Side-chain swaps in an antibody against a DUF2283 protein

Our target is a DUF2283 domain-containing protein from Chloroflexota: MAFDAGQGHREEFGRERLQVKIYWQEIRRGQRLVMDADDHEEEIGGVRLNKGVYDAFAKTFGYDPGRAVKGIATLEQAKEFVESLRPWELFEGTQDLTVEEEVRSEPT

Our starting binder is an antibody Fv: VH: EVQLVQSGAEVKKPGSSVKVSCKASGGSFDELAISWVRQAPGQGLEWMGVIIHLFDITNYAQKFQGRVTITADESTSTAYMELSSLRSEDTAVYYCARTDLAEGKSGFLYWGQGTLVTVSS VL: NFMLTQPHSVSESPGKTVTISCTRSSGDIGRSYVQWYQQRPGSAPTTVIYENNKRASGVPDRFSGSIDSSSNSASLTISGLKTEDEADYYCQSYDVRKKTYVFGGGTKLTVL

The site combines strands bearing Phe57 and Lys70 with a loop that includes Phe61 through Pro65. Binder residues carry H: for heavy chain or L: for light chain, target residues have no prefix, and numbering is sequential along each chain. Every structure and binding effect here is computed rather than measured. Each mutant is made from, and compared with, the baseline, our best design so far, and only an improvement is carried forward.

1. Q: H:Ile52 in CDR-H2 rests against Phe57 and Pro65. If H:I52P were made, would binding suffer? A: Yes, it is predicted to. Proline keeps no steady target contact, and H:Phe55 loses touch with Asp55. The branched isoleucine probably fills a space that proline cannot.

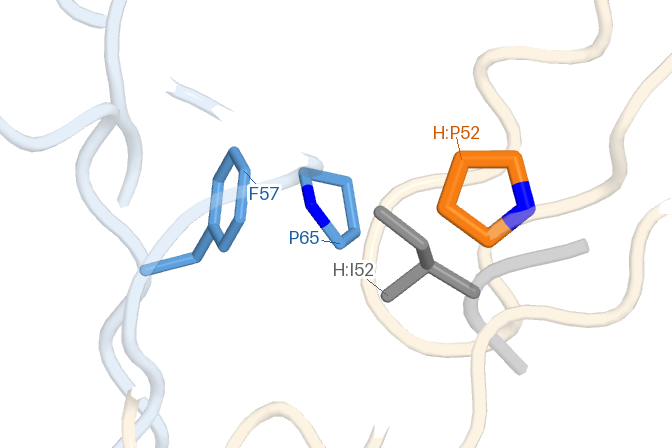
H:I52P, with the old side chain gray, the new one orange, and target residues Phe57 and Pro65 blue. These views use one predicted model apiece and draw its polar contacts as dashes; only those that persist from model to model count as bonds in the text.

2. Q: L:Ser32 in CDR-L1 grazes Phe61. Is the effect of L:S32R on affinity positive, negative, or null? A: About null, as modelled. Arginine only brushes Phe61, Asp64 and Leu90, while H:Glu31 meets Lys70. With no salt bridge formed, the added charge seems to contribute little.

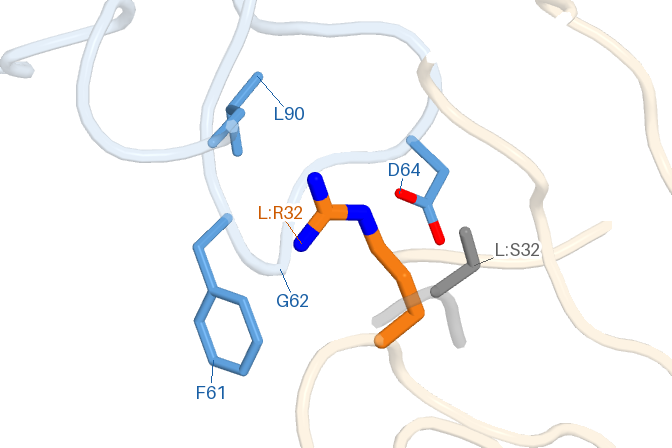
L:S32R with Phe61, Asp64 and Leu90.

3. Q: H:Thr99 in CDR-H3 lies against Pro65. Is this binder improved by H:T99L? A: It appears not; predicted binding hardly changes. Leucine touches the same proline, so its extra hydrophobic bulk apparently finds nothing more to cover.

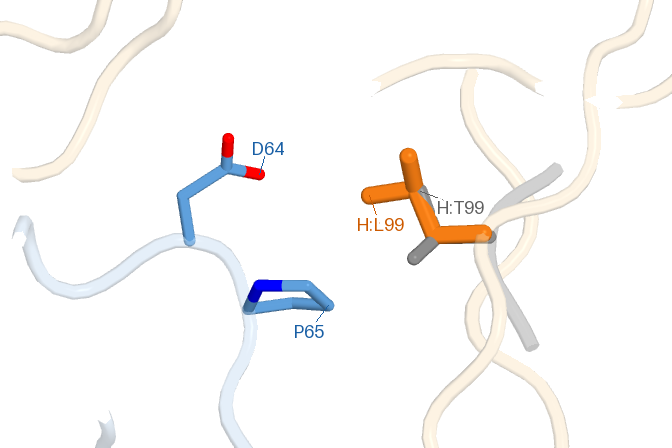
H:T99L with Asp64 and Pro65.

4. Q: L:Tyr101 in CDR-L3 leans on Asp64 and hydrogen-bonds to it. Is the L:Y101A mutant an improvement over the baseline? A: No, it is predicted to be on par. Alanine has no lasting contact, H:Phe55 loses Val47, and H:Thr99 loses Pro65. However, H:Glu31 reaches Lys70 and L:Arg31 hydrogen-bonds to the Glu89 backbone, which may compensate.

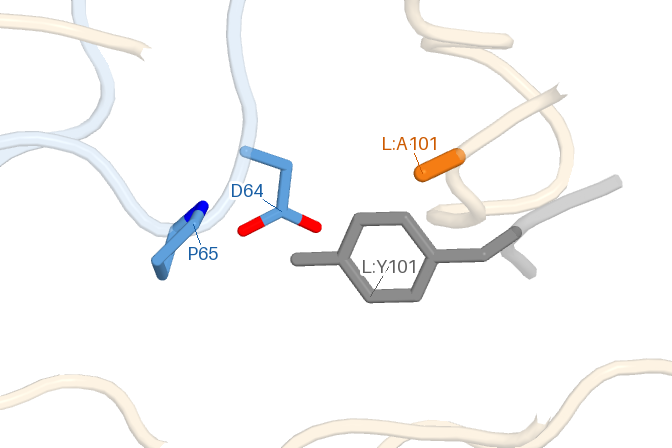
L:Y101A with Asp64 and Pro65.

5. Q: Take that same tyrosine against Asp64. After L:Y101T, does the antibody bind more or less avidly? A: Apparently neither; computed binding looks unchanged. Threonine also lets go of the target, and H:Glu31 again meets Lys70. Both swaps suggest that this tyrosine matters less than its contacts imply.

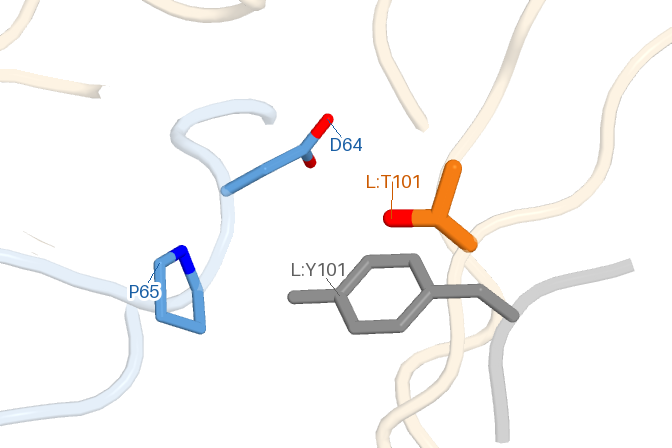
L:Y101T with Asp64 and Pro65.

6. Q: H:Ser106 in CDR-H3 just reaches Asp64. Suppose H:S106E were introduced. What would happen to binding? A: It is expected to weaken. Yet glutamate presses against Gly62 and Asp64 and hydrogen-bonds to the backbones of Tyr63 and Asp64, while H:Glu31 touches Lys70. Placing a negative charge beside Asp64 probably costs more than those contacts repay.

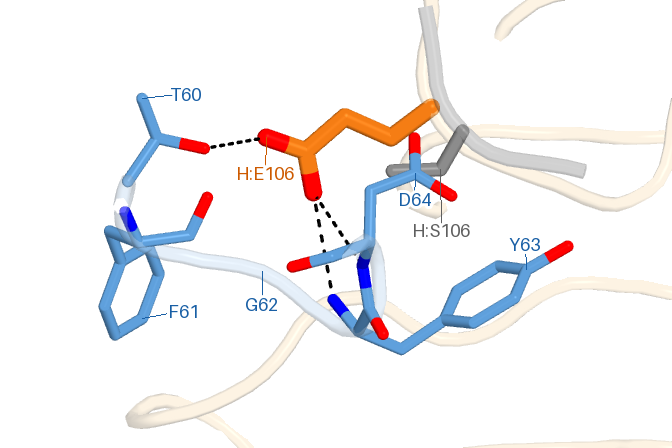
H:S106E with the target stretch from Thr60 to Asp64.

7. Q: L:Tyr94 in CDR-L3 sits against Asp64. If L:Y94D were made, would binding suffer? A: Yes, according to the prediction. Aspartate merely skims Gly62, Tyr63 and Asp64, although L:Arg97 picks up Phe91. Losing the ring's packing is a likely cause, and another acid near Asp64 may add to it.

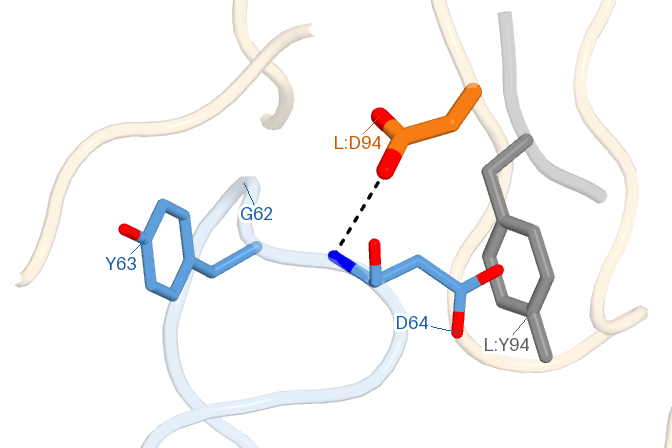
L:Y94D with Gly62, Tyr63 and Asp64.

8. Q: H:Phe55 in CDR-H2 nestles among Gly46, Val47, Arg48, Asp55, Ala56 and Phe57. Is the effect of H:F55Y on affinity positive, negative, or null? A: Negative, as computed. Tyrosine hydrogen-bonds to the backbones of Ala56 and Phe57, and H:Glu31 meets Lys70, but the ring gives up Gly46, Val47 and Asp55. Accommodating the hydroxyl seems to spoil a close fit.

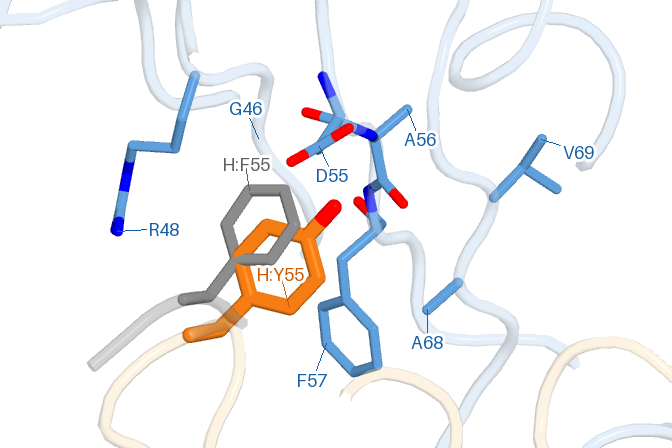
H:F55Y with Gly46, Arg48, Asp55, Ala56 and Phe57.

9. Q: L:Gln92 in CDR-L3 has no consistent contact with the target. Is this binder improved by L:Q92Y? A: It appears not; modelled binding stays level. Tyrosine does not engage the target either. Contacts appear from H:Glu31 to Lys70 and from L:Arg97 to Phe91, without evident benefit.

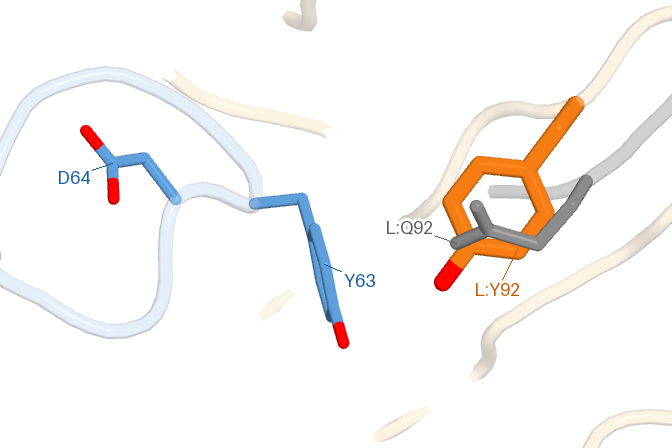
L:Q92Y with Tyr63 and Asp64.

10. Q: H:Ser28 in CDR-H1 lightly brushes Lys70. Is the H:S28D mutant an improvement over the baseline? A: Yes, a predicted improvement, and it becomes the new baseline. Aspartate forms a salt bridge with Lys70, which already pairs with H:Asp30. A second acid beside that positive charge plausibly explains the gain.

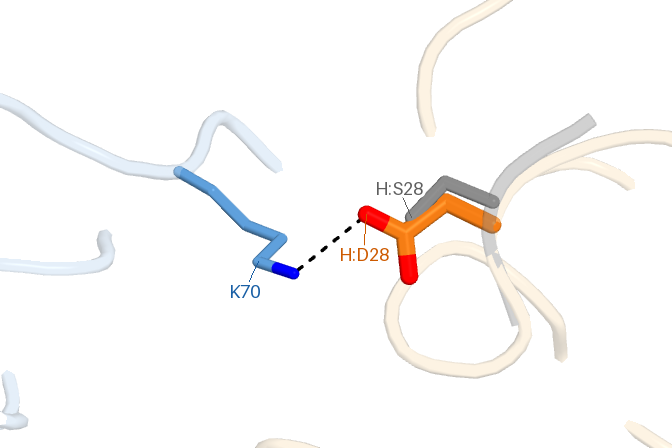
H:S28D with Lys70.

11. Q: L:Tyr33 in CDR-L1 covers Phe61 and Gly62. After L:Y33I, does the antibody bind more or less avidly? A: Less avidly, the prediction suggests. Isoleucine keeps Gly62 but loses Phe61. A new hydrogen bond from L:Arg31 to the Glu89 backbone apparently cannot replace the contact between aromatic residues.

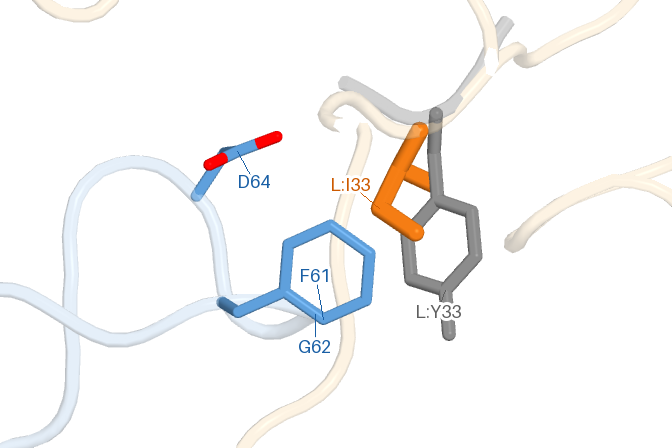
L:Y33I with Phe61, Gly62 and Asp64.

12. Q: H:Leu54 in CDR-H2 rests on Asp55 and Lys70. Suppose H:L54P were introduced. What would happen to binding? A: It is predicted to weaken sharply. The mutant cannot be placed reliably on the target, so its contacts are unknown. Proline restricts the backbone and removes an amide hydrogen, which may distort the loop carrying H:Phe55.

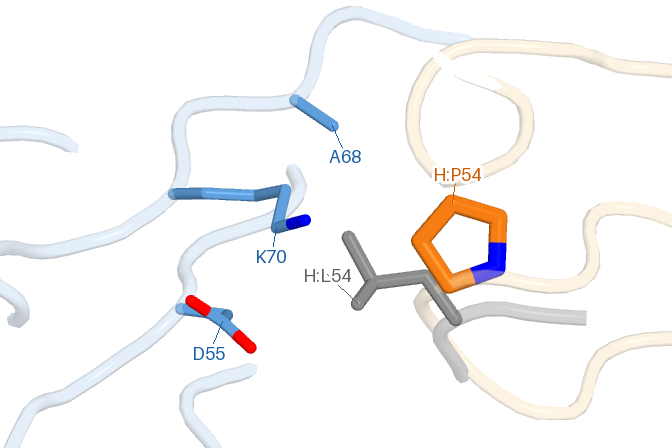
H:L54P, laid onto the earlier design's pose, with Asp55, Ala68 and Lys70.

13. Q: H:Gly104 in CDR-H3 makes glancing contact with Gly62 and Tyr63. If H:G104V were made, would binding suffer? A: Yes, modelled binding falls. Valine settles against Tyr63, so the contacts do not explain the loss. Perhaps the loop needs a backbone shape that glycine adopts more easily.

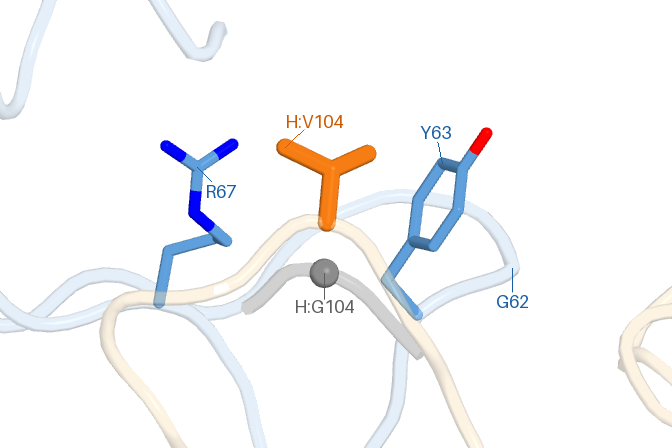
H:G104V with Gly62, Tyr63 and Arg67.

14. Q: Return to H:Phe55, lying across Gly46 to Arg48 and Asp55 to Phe57. Is the effect of H:F55K on affinity positive, negative, or null? A: Strongly negative, by prediction. No trustworthy bound arrangement emerges. Flexible, charged lysine is probably a poor substitute for a flat hydrophobic ring, especially near Arg48.

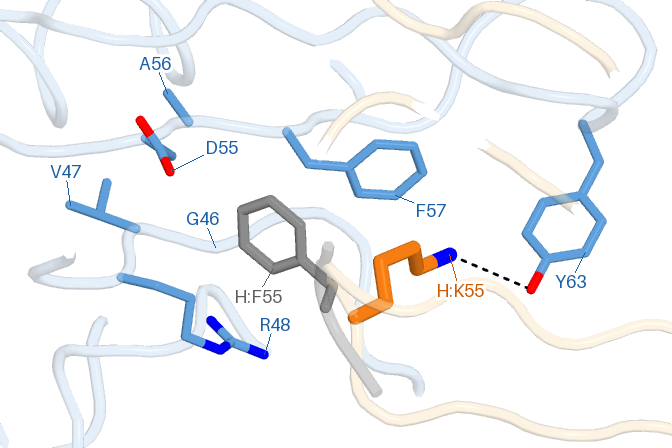
H:F55K with Gly46 to Arg48 and Asp55 to Phe57.

15. Q: H:Asp30 in CDR-H1 lies against Lys70 and forms a salt bridge with it. Is this binder improved by H:D30Y? A: It appears not; computed binding worsens. Tyrosine still touches Lys70, but the salt bridge is gone, suggesting that charge is what counts here.

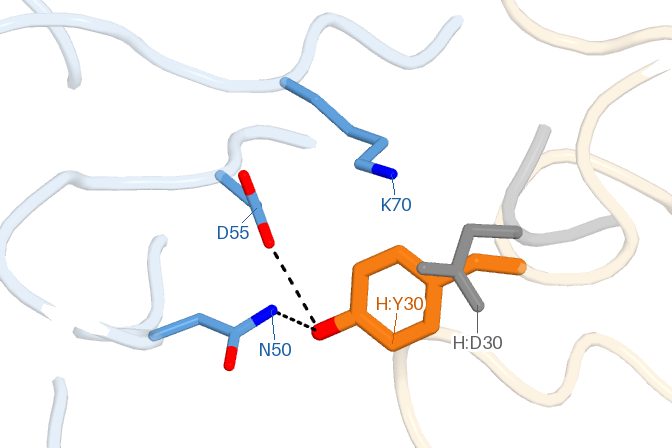
H:D30Y with Asn50, Asp55 and Lys70.

16. Q: Consider H:Phe55 again, spanning the strands that bear Val47 and Phe57. Is the H:F55G mutant an improvement over the baseline? A: No, it is a large predicted step backward. Glycine scarcely reaches Arg48, and L:Tyr33 loses Phe61, though H:Leu101 gains Phe57. Removing the ring presumably leaves this surface uncovered.

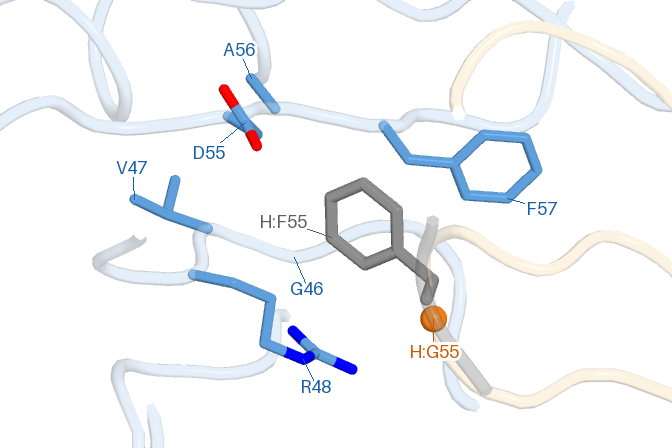
H:F55G with Gly46 to Arg48 and Asp55 to Phe57.

17. Q: In the current baseline, H:Ser106 hydrogen-bonds to Asp64. After H:S106G, does the antibody bind more or less avidly? A: More avidly, as modelled, and the swap is kept. Glycine only grazes Gly62, but H:Thr99 now hydrogen-bonds to the Asp64 backbone and L:Val96 meets Leu90. Extra room or flexibility may let the surrounding loops settle better.

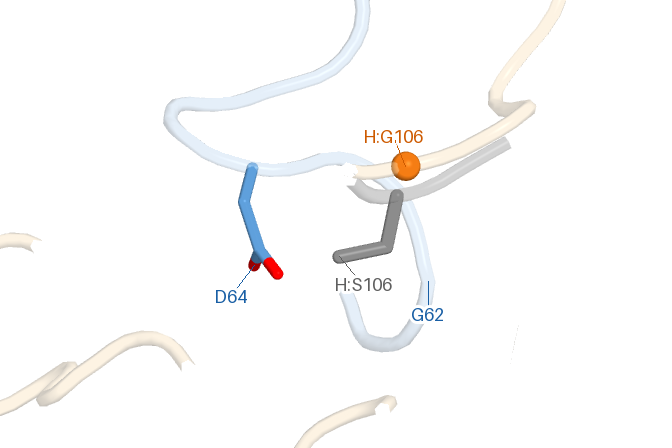
H:S106G with Gly62 and Asp64.

The best design overall carries H:S28D and H:S106G: VH: EVQLVQSGAEVKKPGSSVKVSCKASGGDFDELAISWVRQAPGQGLEWMGVIIHLFDITNYAQKFQGRVTITADESTSTAYMELSSLRSEDTAVYYCARTDLAEGKGGFLYWGQGTLVTVSS VL: NFMLTQPHSVSESPGKTVTISCTRSSGDIGRSYVQWYQQRPGSAPTTVIYENNKRASGVPDRFSGSIDSSSNSASLTISGLKTEDEADYYCQSYDVRKKTYVFGGGTKLTVL

It is predicted to bind far better than the starting antibody, with moderate confidence in the modelled interface.

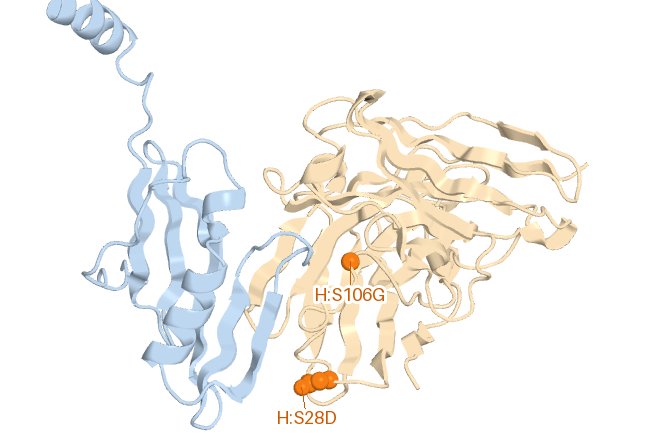
The final complex, with the target pale blue, the binder pale orange, and the changed side chains as orange spheres.

So what does this target want? On its strands, the predictions favor a hydrophobic CDR-H2 with H:Ile52, H:Leu54 and especially H:Phe55, where even tyrosine falls short. Around Lys70 they favor acids, H:Asp28 and H:Asp30. Along the target loop they favor the aromatic rings of L:Tyr33 and L:Tyr94, together with small, flexible H:Gly104 and H:Gly106. L:Ser32, L:Gln92, L:Tyr101 and H:Thr99 tolerate the swaps tried, although those were made in the starting antibody.

The predictions argue against proline in place of H:Ile52 or H:Leu54, lysine or glycine in place of H:Phe55, valine in place of H:Gly104, and acids close to Asp64. They also caution against judging a swap by its new contacts alone, since fit and charge seem to matter more here than added hydrogen bonds.